User: What chemical problem does this site pose? The target is a ubiquitin-like domain-containing protein from Sphaerosporella brunnea, and the binder is a 71-residue minibinder.

Target sequence: MGKNQRSTPPDGADIVVVITAHGLIDPMTIRVPAGETLQWLCYLLAHEFGIVSDHIVFIDEEGNSLPPMNHRVANLCYHGLQYQQFPRGWGYRFEAVIDE

Starting binder: SLSKEQKIAIKSLMHSTFMAKYGPDPEERKEYKKKAKEDYEKVKKLLGDKAVQELEENRKGSLIFDKEILN

The two are predicted to dock like this:
Amino acid sequence: MGKNQRSTPPDGADIVVVITAHGLIDPMTIRVPAGETLQWLCYLLAHEFGIVSDHIVFIDEEGNSLPPMNHRVANLCYHGLQYQQFPRGWGYRFEAVIDE
Amino acid sequence: SLSKEQKIAIKSLMHSTFMAKYGPDPEERKEYKKKAKEDYEKVKKLLGDKAVQELEENRKGSLIFDKEILN
């Protein structure tokens, strides 16, 4: 029953993020708590990896900018990203670029 | 001023502690918790206690000093 949610996340579901950041953050698969925003993720990465948060830009696999940082990670399907199944759970793939 | 070996150890600790908290499944988180303890000991050995204390003061609240992960 729950395996049939293919276009949007269920309410309250944690989101798997497959994220790549060359040079500063090794590629990783993480679980983002439900309700958290791109801004939350940006601040978290900046704090834990010693990066200036203003320098972090999220882009999709085609190089397009993600929506504004106040958007919830769960809602990226409404902004051009595909909610999809990865080996470790359902979510999104995108990149963090350090724009210095 | 940090050596290449010291930087690598710190980067490994950052990654392992991050994955210990935010990894996608419980088994992976447990494995990274074990690795984080090993990484922390390596950082202490390479930097010495004084330098680790200074790092903690500069990185307040960072997962690399989280007692729940490293305990």

Model: The binder must cover a greasy patch while accommodating the charges around it. Target M28 and I30, on a strand, and L44, L45 and F49, on a helix, supply the nonpolar surface, with acidic E48 and basic R31 and R88 nearby. All structures and outcomes here are computed, and none comes from an assay. Each variant is compared with the baseline, the best design so far.

User: Binder M19, in helix 1, rests on target M28, and loop residue S62 hydrogen-bonds to target E48. What is the verdict on M19V/S62Y: tighter, looser or the same?

Model: Far looser, by prediction, with no reliable bound arrangement. Valine may fall short of target M28, or tyrosine may crowd the loop, but the two effects cannot be separated. The starting design stays the baseline.

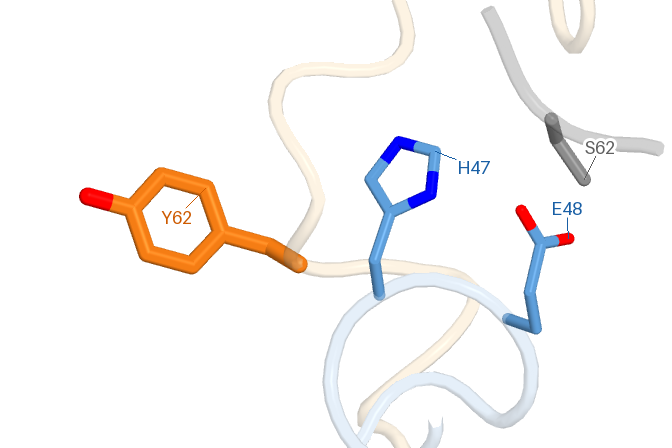
S62Y overlaid on the baseline pose near target H47 and E48, with the old side chain gray, the new one orange and target residues blue. Here and below, any dashes link polar atoms that lie close in one sampled model; only those that persist from model to model count as bonds in the text.

User: Binder M14, in helix 1, lies against target F49. Does M14K lose or gain affinity?

Model: It gains predicted affinity and becomes the baseline. Lysine still lies against target F49, plausibly using its hydrocarbon stem while its charge stays hydrated. Binder K11 now meets target G23, and binder H15 reaches target D26 and the P27 backbone. Binder Y22 loses target W40 and its backbone bond to R31, and binder F18 leaves target E48, suggesting that the helix settles differently.

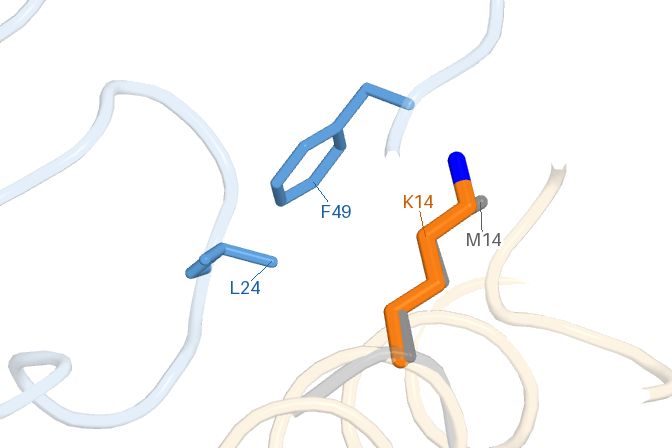
M14K beside target L24 and F49, with the old binder laid onto the new pose.

User: Binder R59, in a loop, has no persistent target contact in this baseline. Does R59Y affect binding?

Model: It seems to: predicted binding weakens sharply, and the model cannot place the binder with confidence. The contacts do not explain this. The substitution is dropped.

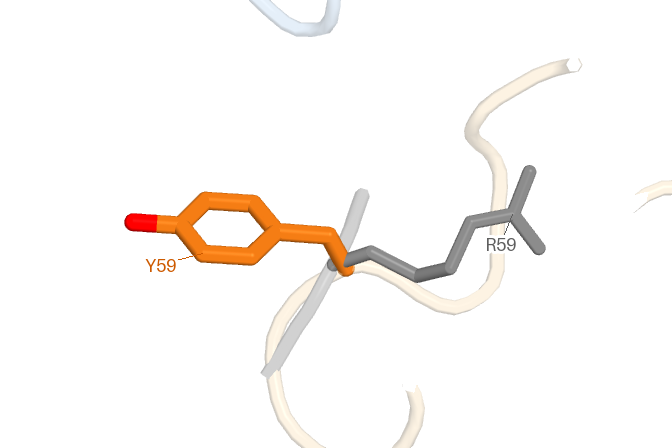
R59Y overlaid on the baseline pose, with no target residue close enough to draw.

User: Binder loop residue L63 touches target E48 and F49 and shares a backbone hydrogen bond with E48. Is L63A tighter, looser or the same?

Model: Looser in the model, so leucine stays. Alanine still touches target E48 but loses F49 and the backbone bond. Binder F18 regains target E48, which apparently does not make up for the lost nonpolar cover.

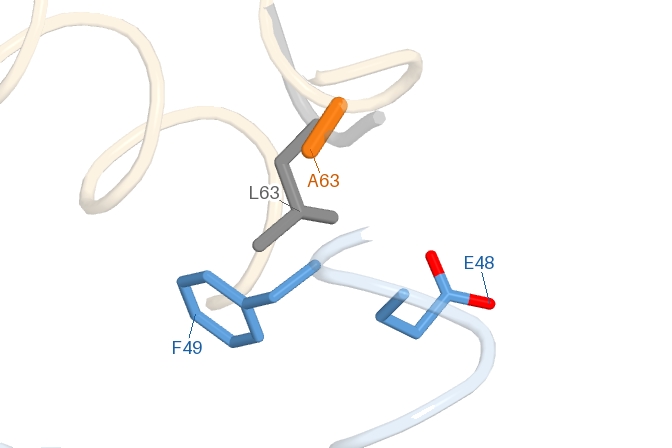
L63A beside target E48 and F49.

User: Binder E28, in helix 2, forms a salt bridge with target R88. Would E28R gain or lose affinity?

Model: It is predicted to lose a great deal, and no dependable pose emerges. Putting one arginine opposite another probably turns attraction into repulsion. The baseline stands.

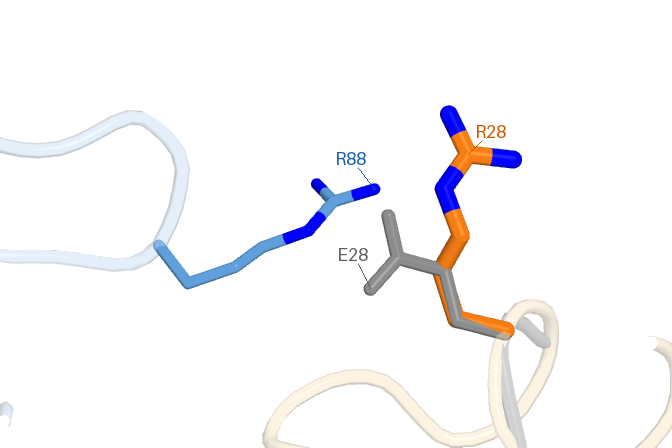
E28R overlaid on the baseline pose beside target R88.

User: In helix 1, binder H15 touches target D26 and hydrogen-bonds to the P27 backbone. Binder Y22 lies on target I30, L44 and E48, hydrogen-bonding to E48. Does H15F/Y22H change binding?

Model: It seems to: modelled binding is much weaker, with the placement uncertain. Phenylalanine cannot make histidine's hydrogen bond, and histidine lacks tyrosine's reach. Either could be responsible, and neither is kept.

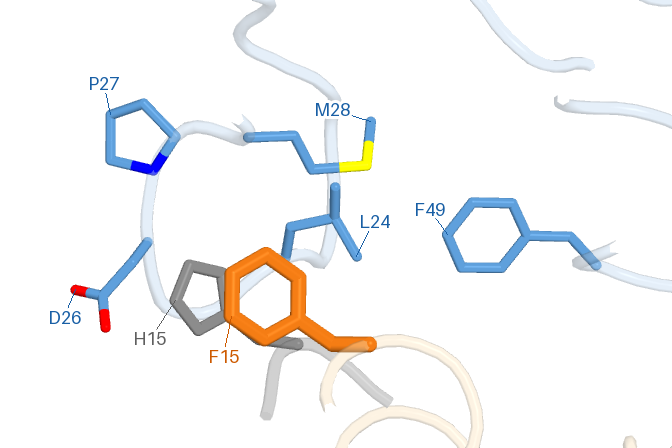
H15F among target L24, D26, P27, M28 and F49.

User: Binder H15 still meets target D26 and P27, and M19 rests on target M28 and T29. What is the verdict on H15L/M19F?

Model: Much looser, as computed, without a trustworthy pose. Both substitutions offer nonpolar surface, but a branched side chain or rigid ring may fit poorly against the target strand. The cause is unresolved, and the baseline holds.

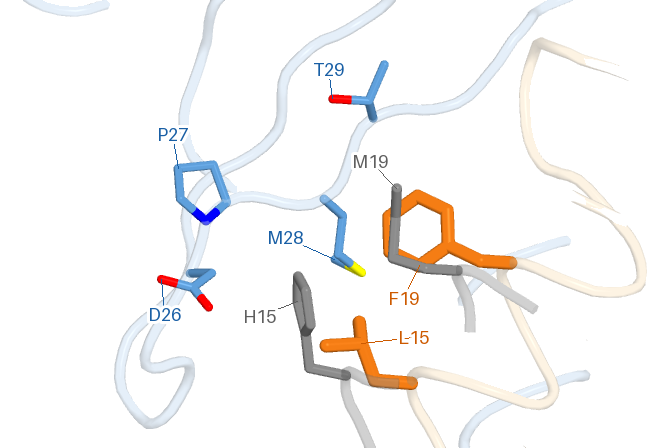
H15L/M19F beside target D26, P27, M28 and T29.

User: Back at binder E28, the partner of target R88, does E28A lose or gain affinity?

Model: It loses predicted affinity, though less than E28R, and is set aside. Alanine only grazes target R88. Binder Y22 also loses target I30, P24 loses target R31, and L63 loses its backbone bond to target E48, although F18 picks up that residue. The salt bridge may help position the whole binder.

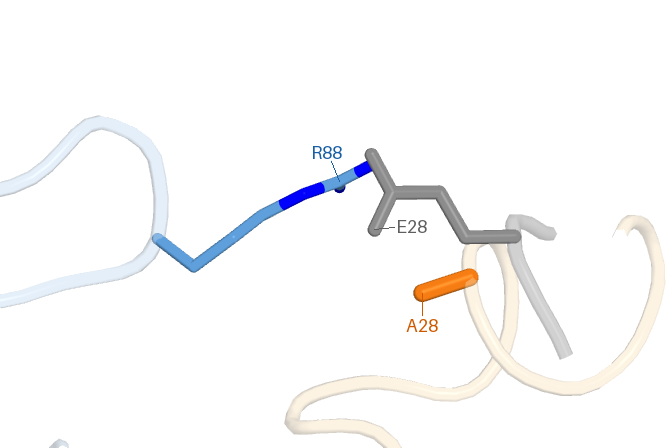
E28A beside target R88.

User: Binder Y22 covers target I30 and L44 and hydrogen-bonds to E48. Does Y22K alone affect binding?

Model: It appears to: predicted binding falls steeply, and no convincing complex forms. Lysine could in principle pair with target E48, but it probably cannot replace a broad ring over the nonpolar patch. Tyrosine stays.

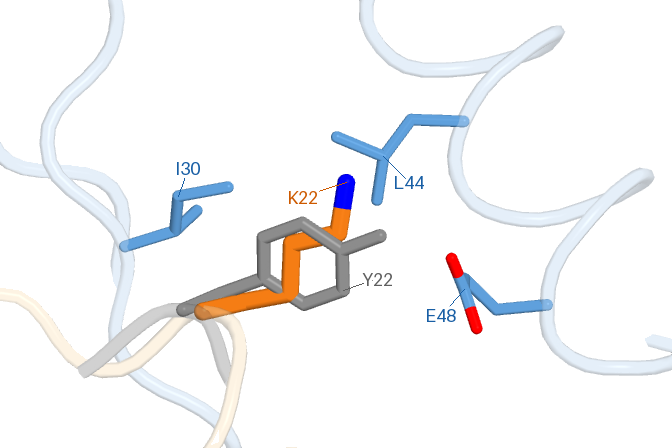
Y22K overlaid on the baseline pose near target I30, L44 and E48.

User: Binder H15 contacts target D26 and P27, while loop residue E68 has no lasting target contact. Is H15A/E68D tighter, looser or the same?

Model: Tighter, by prediction, and both substitutions enter the baseline. Binder A15 nestles against target L24 and M28, while D68 stays clear of the target. Binder K11 and K14 now hydrogen-bond to the backbones of target H22 and F49, respectively, and F18 regains target E48. Binder D66 no longer sits near that like charge, though L63 loses its backbone bond to it and K11 leaves target G23. A small residue at 15 may let helix 1 sit closer, but E68D could also contribute.

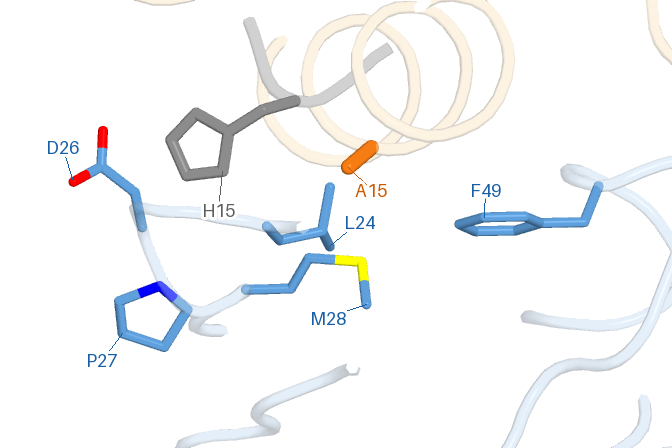
H15A among target L24, D26, P27, M28 and F49.

User: Binder Y22 now contacts target L44 and E48. Binder P24, in the following loop, touches target T29, R31 and R88, with a backbone hydrogen bond to R31. Does Y22L/P24Y gain or lose affinity?

Model: The model predicts a large loss and finds no credible pose, so both are discarded. Leucine cannot hydrogen-bond to target E48, and replacing proline may loosen or crowd the turn. Their separate shares are unknown.

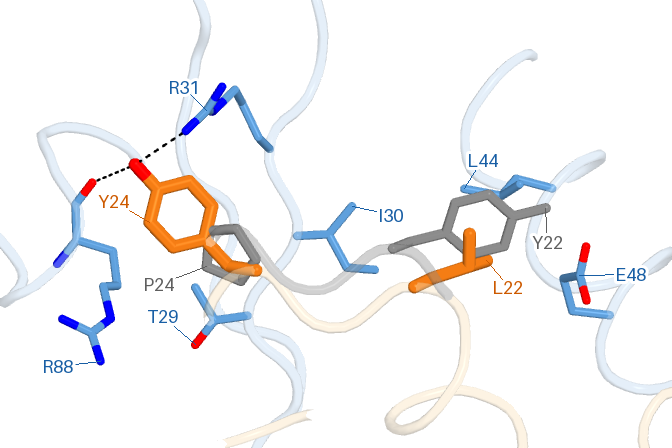
Y22L/P24Y near target T29, I30, R31, L44, E48 and R88.

User: Binder S12, in helix 1, just brushes target L24, and E28 pairs with target R88. Does S12N/E28D affect binding?

Model: It seems to: predicted binding improves, and this becomes the baseline. Binder N12 hydrogen-bonds to the backbone of target G23 and I25 and lies against L24 and I25. Its amide probably reaches loop groups that serine cannot. Binder D28 keeps the salt bridge. Binder D25 trades packing against target R88 for a salt bridge with R31, and Y32 hydrogen-bonds to target D26. Neither substitution can take sole credit.

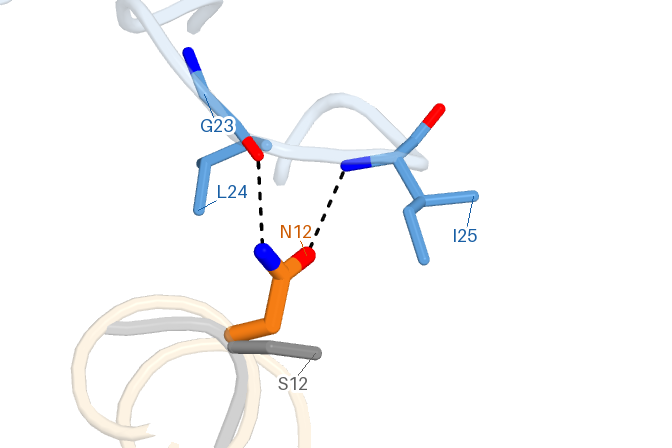
S12N beside target G23, L24 and I25.

User: Binder T17, in helix 1, and N58, in helix 3, make no consistent target contact. What is the verdict on T17L/N58K?

Model: About the same predicted binding. Neither new side chain engages the target, and the baseline is unchanged.

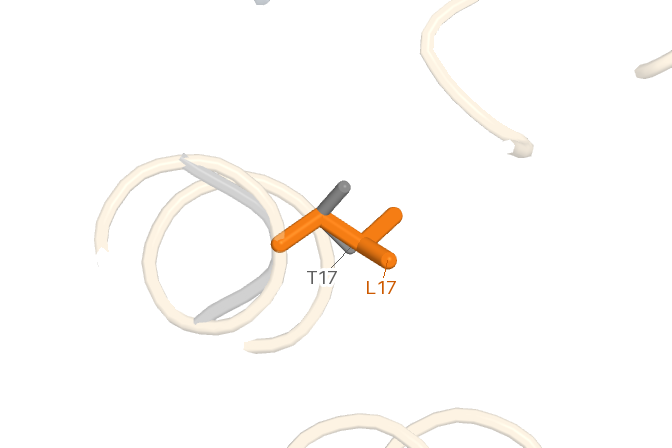
T17L, with no target residue in drawing range.

User: Binder K35, in helix 2, also lacks a steady partner on the target. Does K35E lose or gain affinity?

Model: It loses heavily in the prediction, leaving the pose unresolved. No lost contact accounts for that. Repulsion from nearby target D26 is possible, as is a disturbance within the binder. Lysine stays.

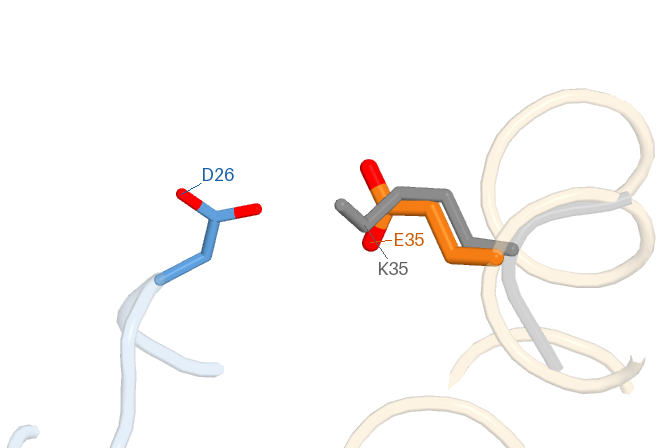
K35E overlaid on the baseline pose near target D26.

User: Binder E41, further along helix 2, has no regular target contact. Does E41A affect binding?

Model: It doesn't appear to in the model. Alanine makes no contact either, so this charge seems dispensable for binding. The variant is not adopted.

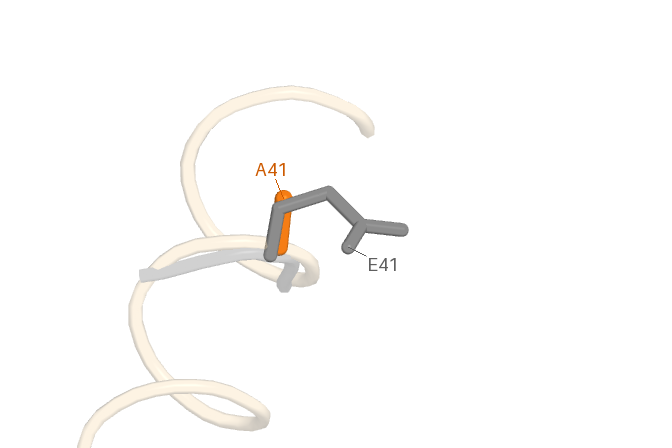
E41A, with no target residue near enough to show.

User: Binder R59 still has no lasting target contact. On the present baseline, is R59Y tighter, looser or the same?

Model: The same, as predicted, with tyrosine not engaging the target, so arginine stays. This substitution was very damaging earlier. Perhaps the added contacts along helix 1 make the pose less fragile; in any case, an outcome can depend on the surrounding sequence.

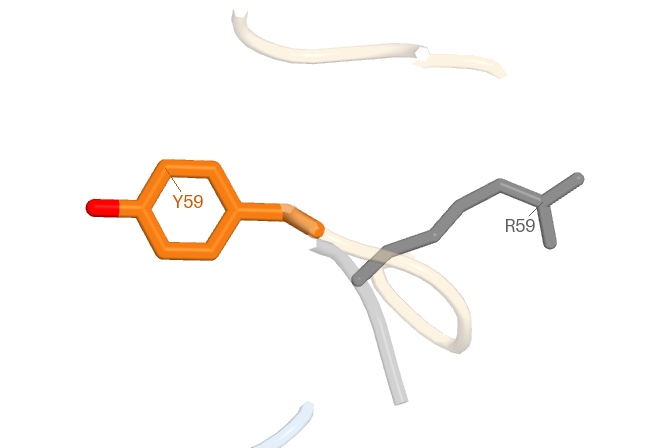
R59Y, with no target residue in drawing range.

User: Binder T17 has no target partner. Does T17L by itself gain or lose affinity?

Model: Neither, by prediction, and it is not carried forward. Leucine finds nothing on the target to cover, consistent with T17L/N58K.

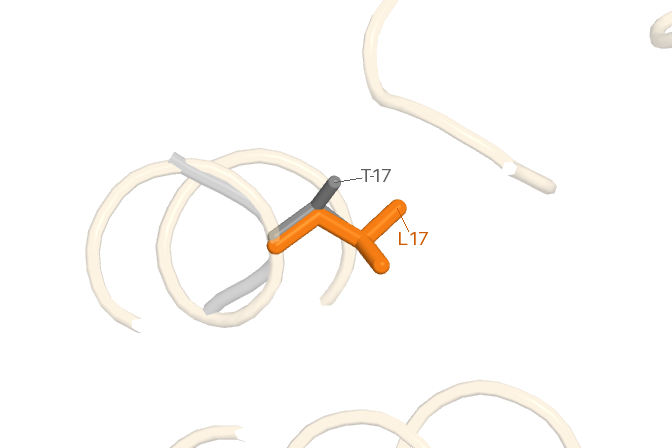
T17L, with no target residue close enough to draw.

User: Binder G23, in the loop after helix 1, lightly touches target T29. Does G23P affect binding?

Model: Not appreciably in the prediction. Proline has no steady target contact. Binder F18 gains target F49, while P24 stops packing against target R31 and Y32 loses its bond to target D26. These shifts may offset each other, and glycine stays.

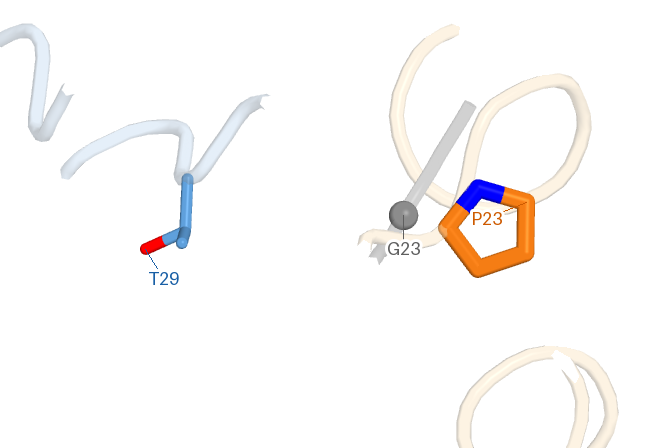
G23P beside target T29.

User: Binder A15 sits against target L24 and M28, and P24 against target T29, R31 and R88. What is the verdict on A15Y/P24D?

Model: Far looser in the model, with no secure placement, so neither is kept. Tyrosine may be too large for alanine's space. Aspartate might suit the target arginines, but it gives up proline's shape and rigidity. Either could explain the loss.

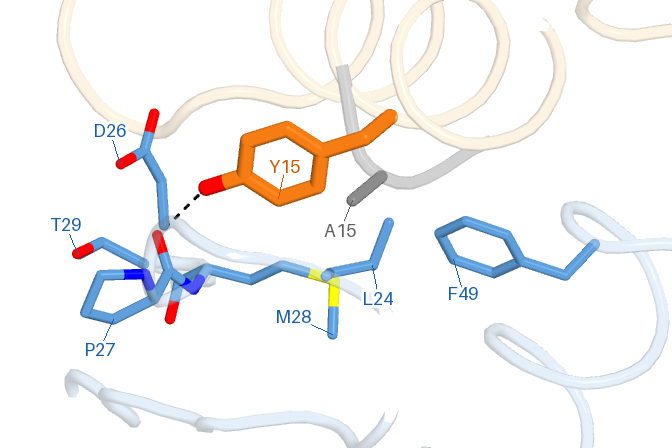
A15Y among target L24, D26, P27, M28, T29 and F49.

User: Which design is best overall?

Model: The one carrying S12N/M14K/H15A/E28D/E68D. It is predicted to bind far better than the start, with a confidently modelled interface.

Its sequence is: SLSKEQKIAIKNLKASTFMAKYGPDPEDRKEYKKKAKEDYEKVKKLLGDKAVQELEENRKGSLIFDKDILN

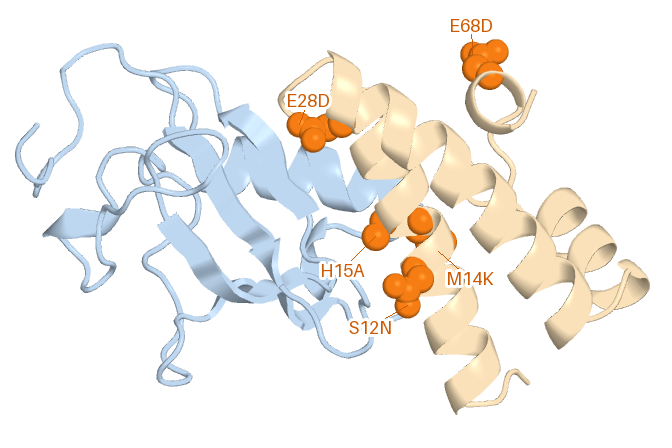
The final complex, with the target pale blue, the binder pale orange and side chains that differ from the start as orange spheres.

User: What does this target want from a binder?

Model: The predictions favor a helix with aromatic side chains at its center. Binder F18, never varied, covers target M28, I30, L44 and L45. Binder Y22 combines packing with a hydrogen bond to target E48, which binder K21 also pairs with. Flexible M19 and compact P24 lie along the target strand, and small A15 fits against target L24 and M28.

Around that center, they favor polar groups that reach the target backbone, from binder K11, N12 and K14, and acids at binder 25 and 28 facing target R31 and R88.

They disfavor removing or reversing the charge at binder 28, lysine at 22 and glutamate at 35. Trimming L63 also costs predicted affinity on an earlier baseline. Bulky replacements at 15 and changes at 19 or 24 look risky, though the evidence comes only from paired substitutions.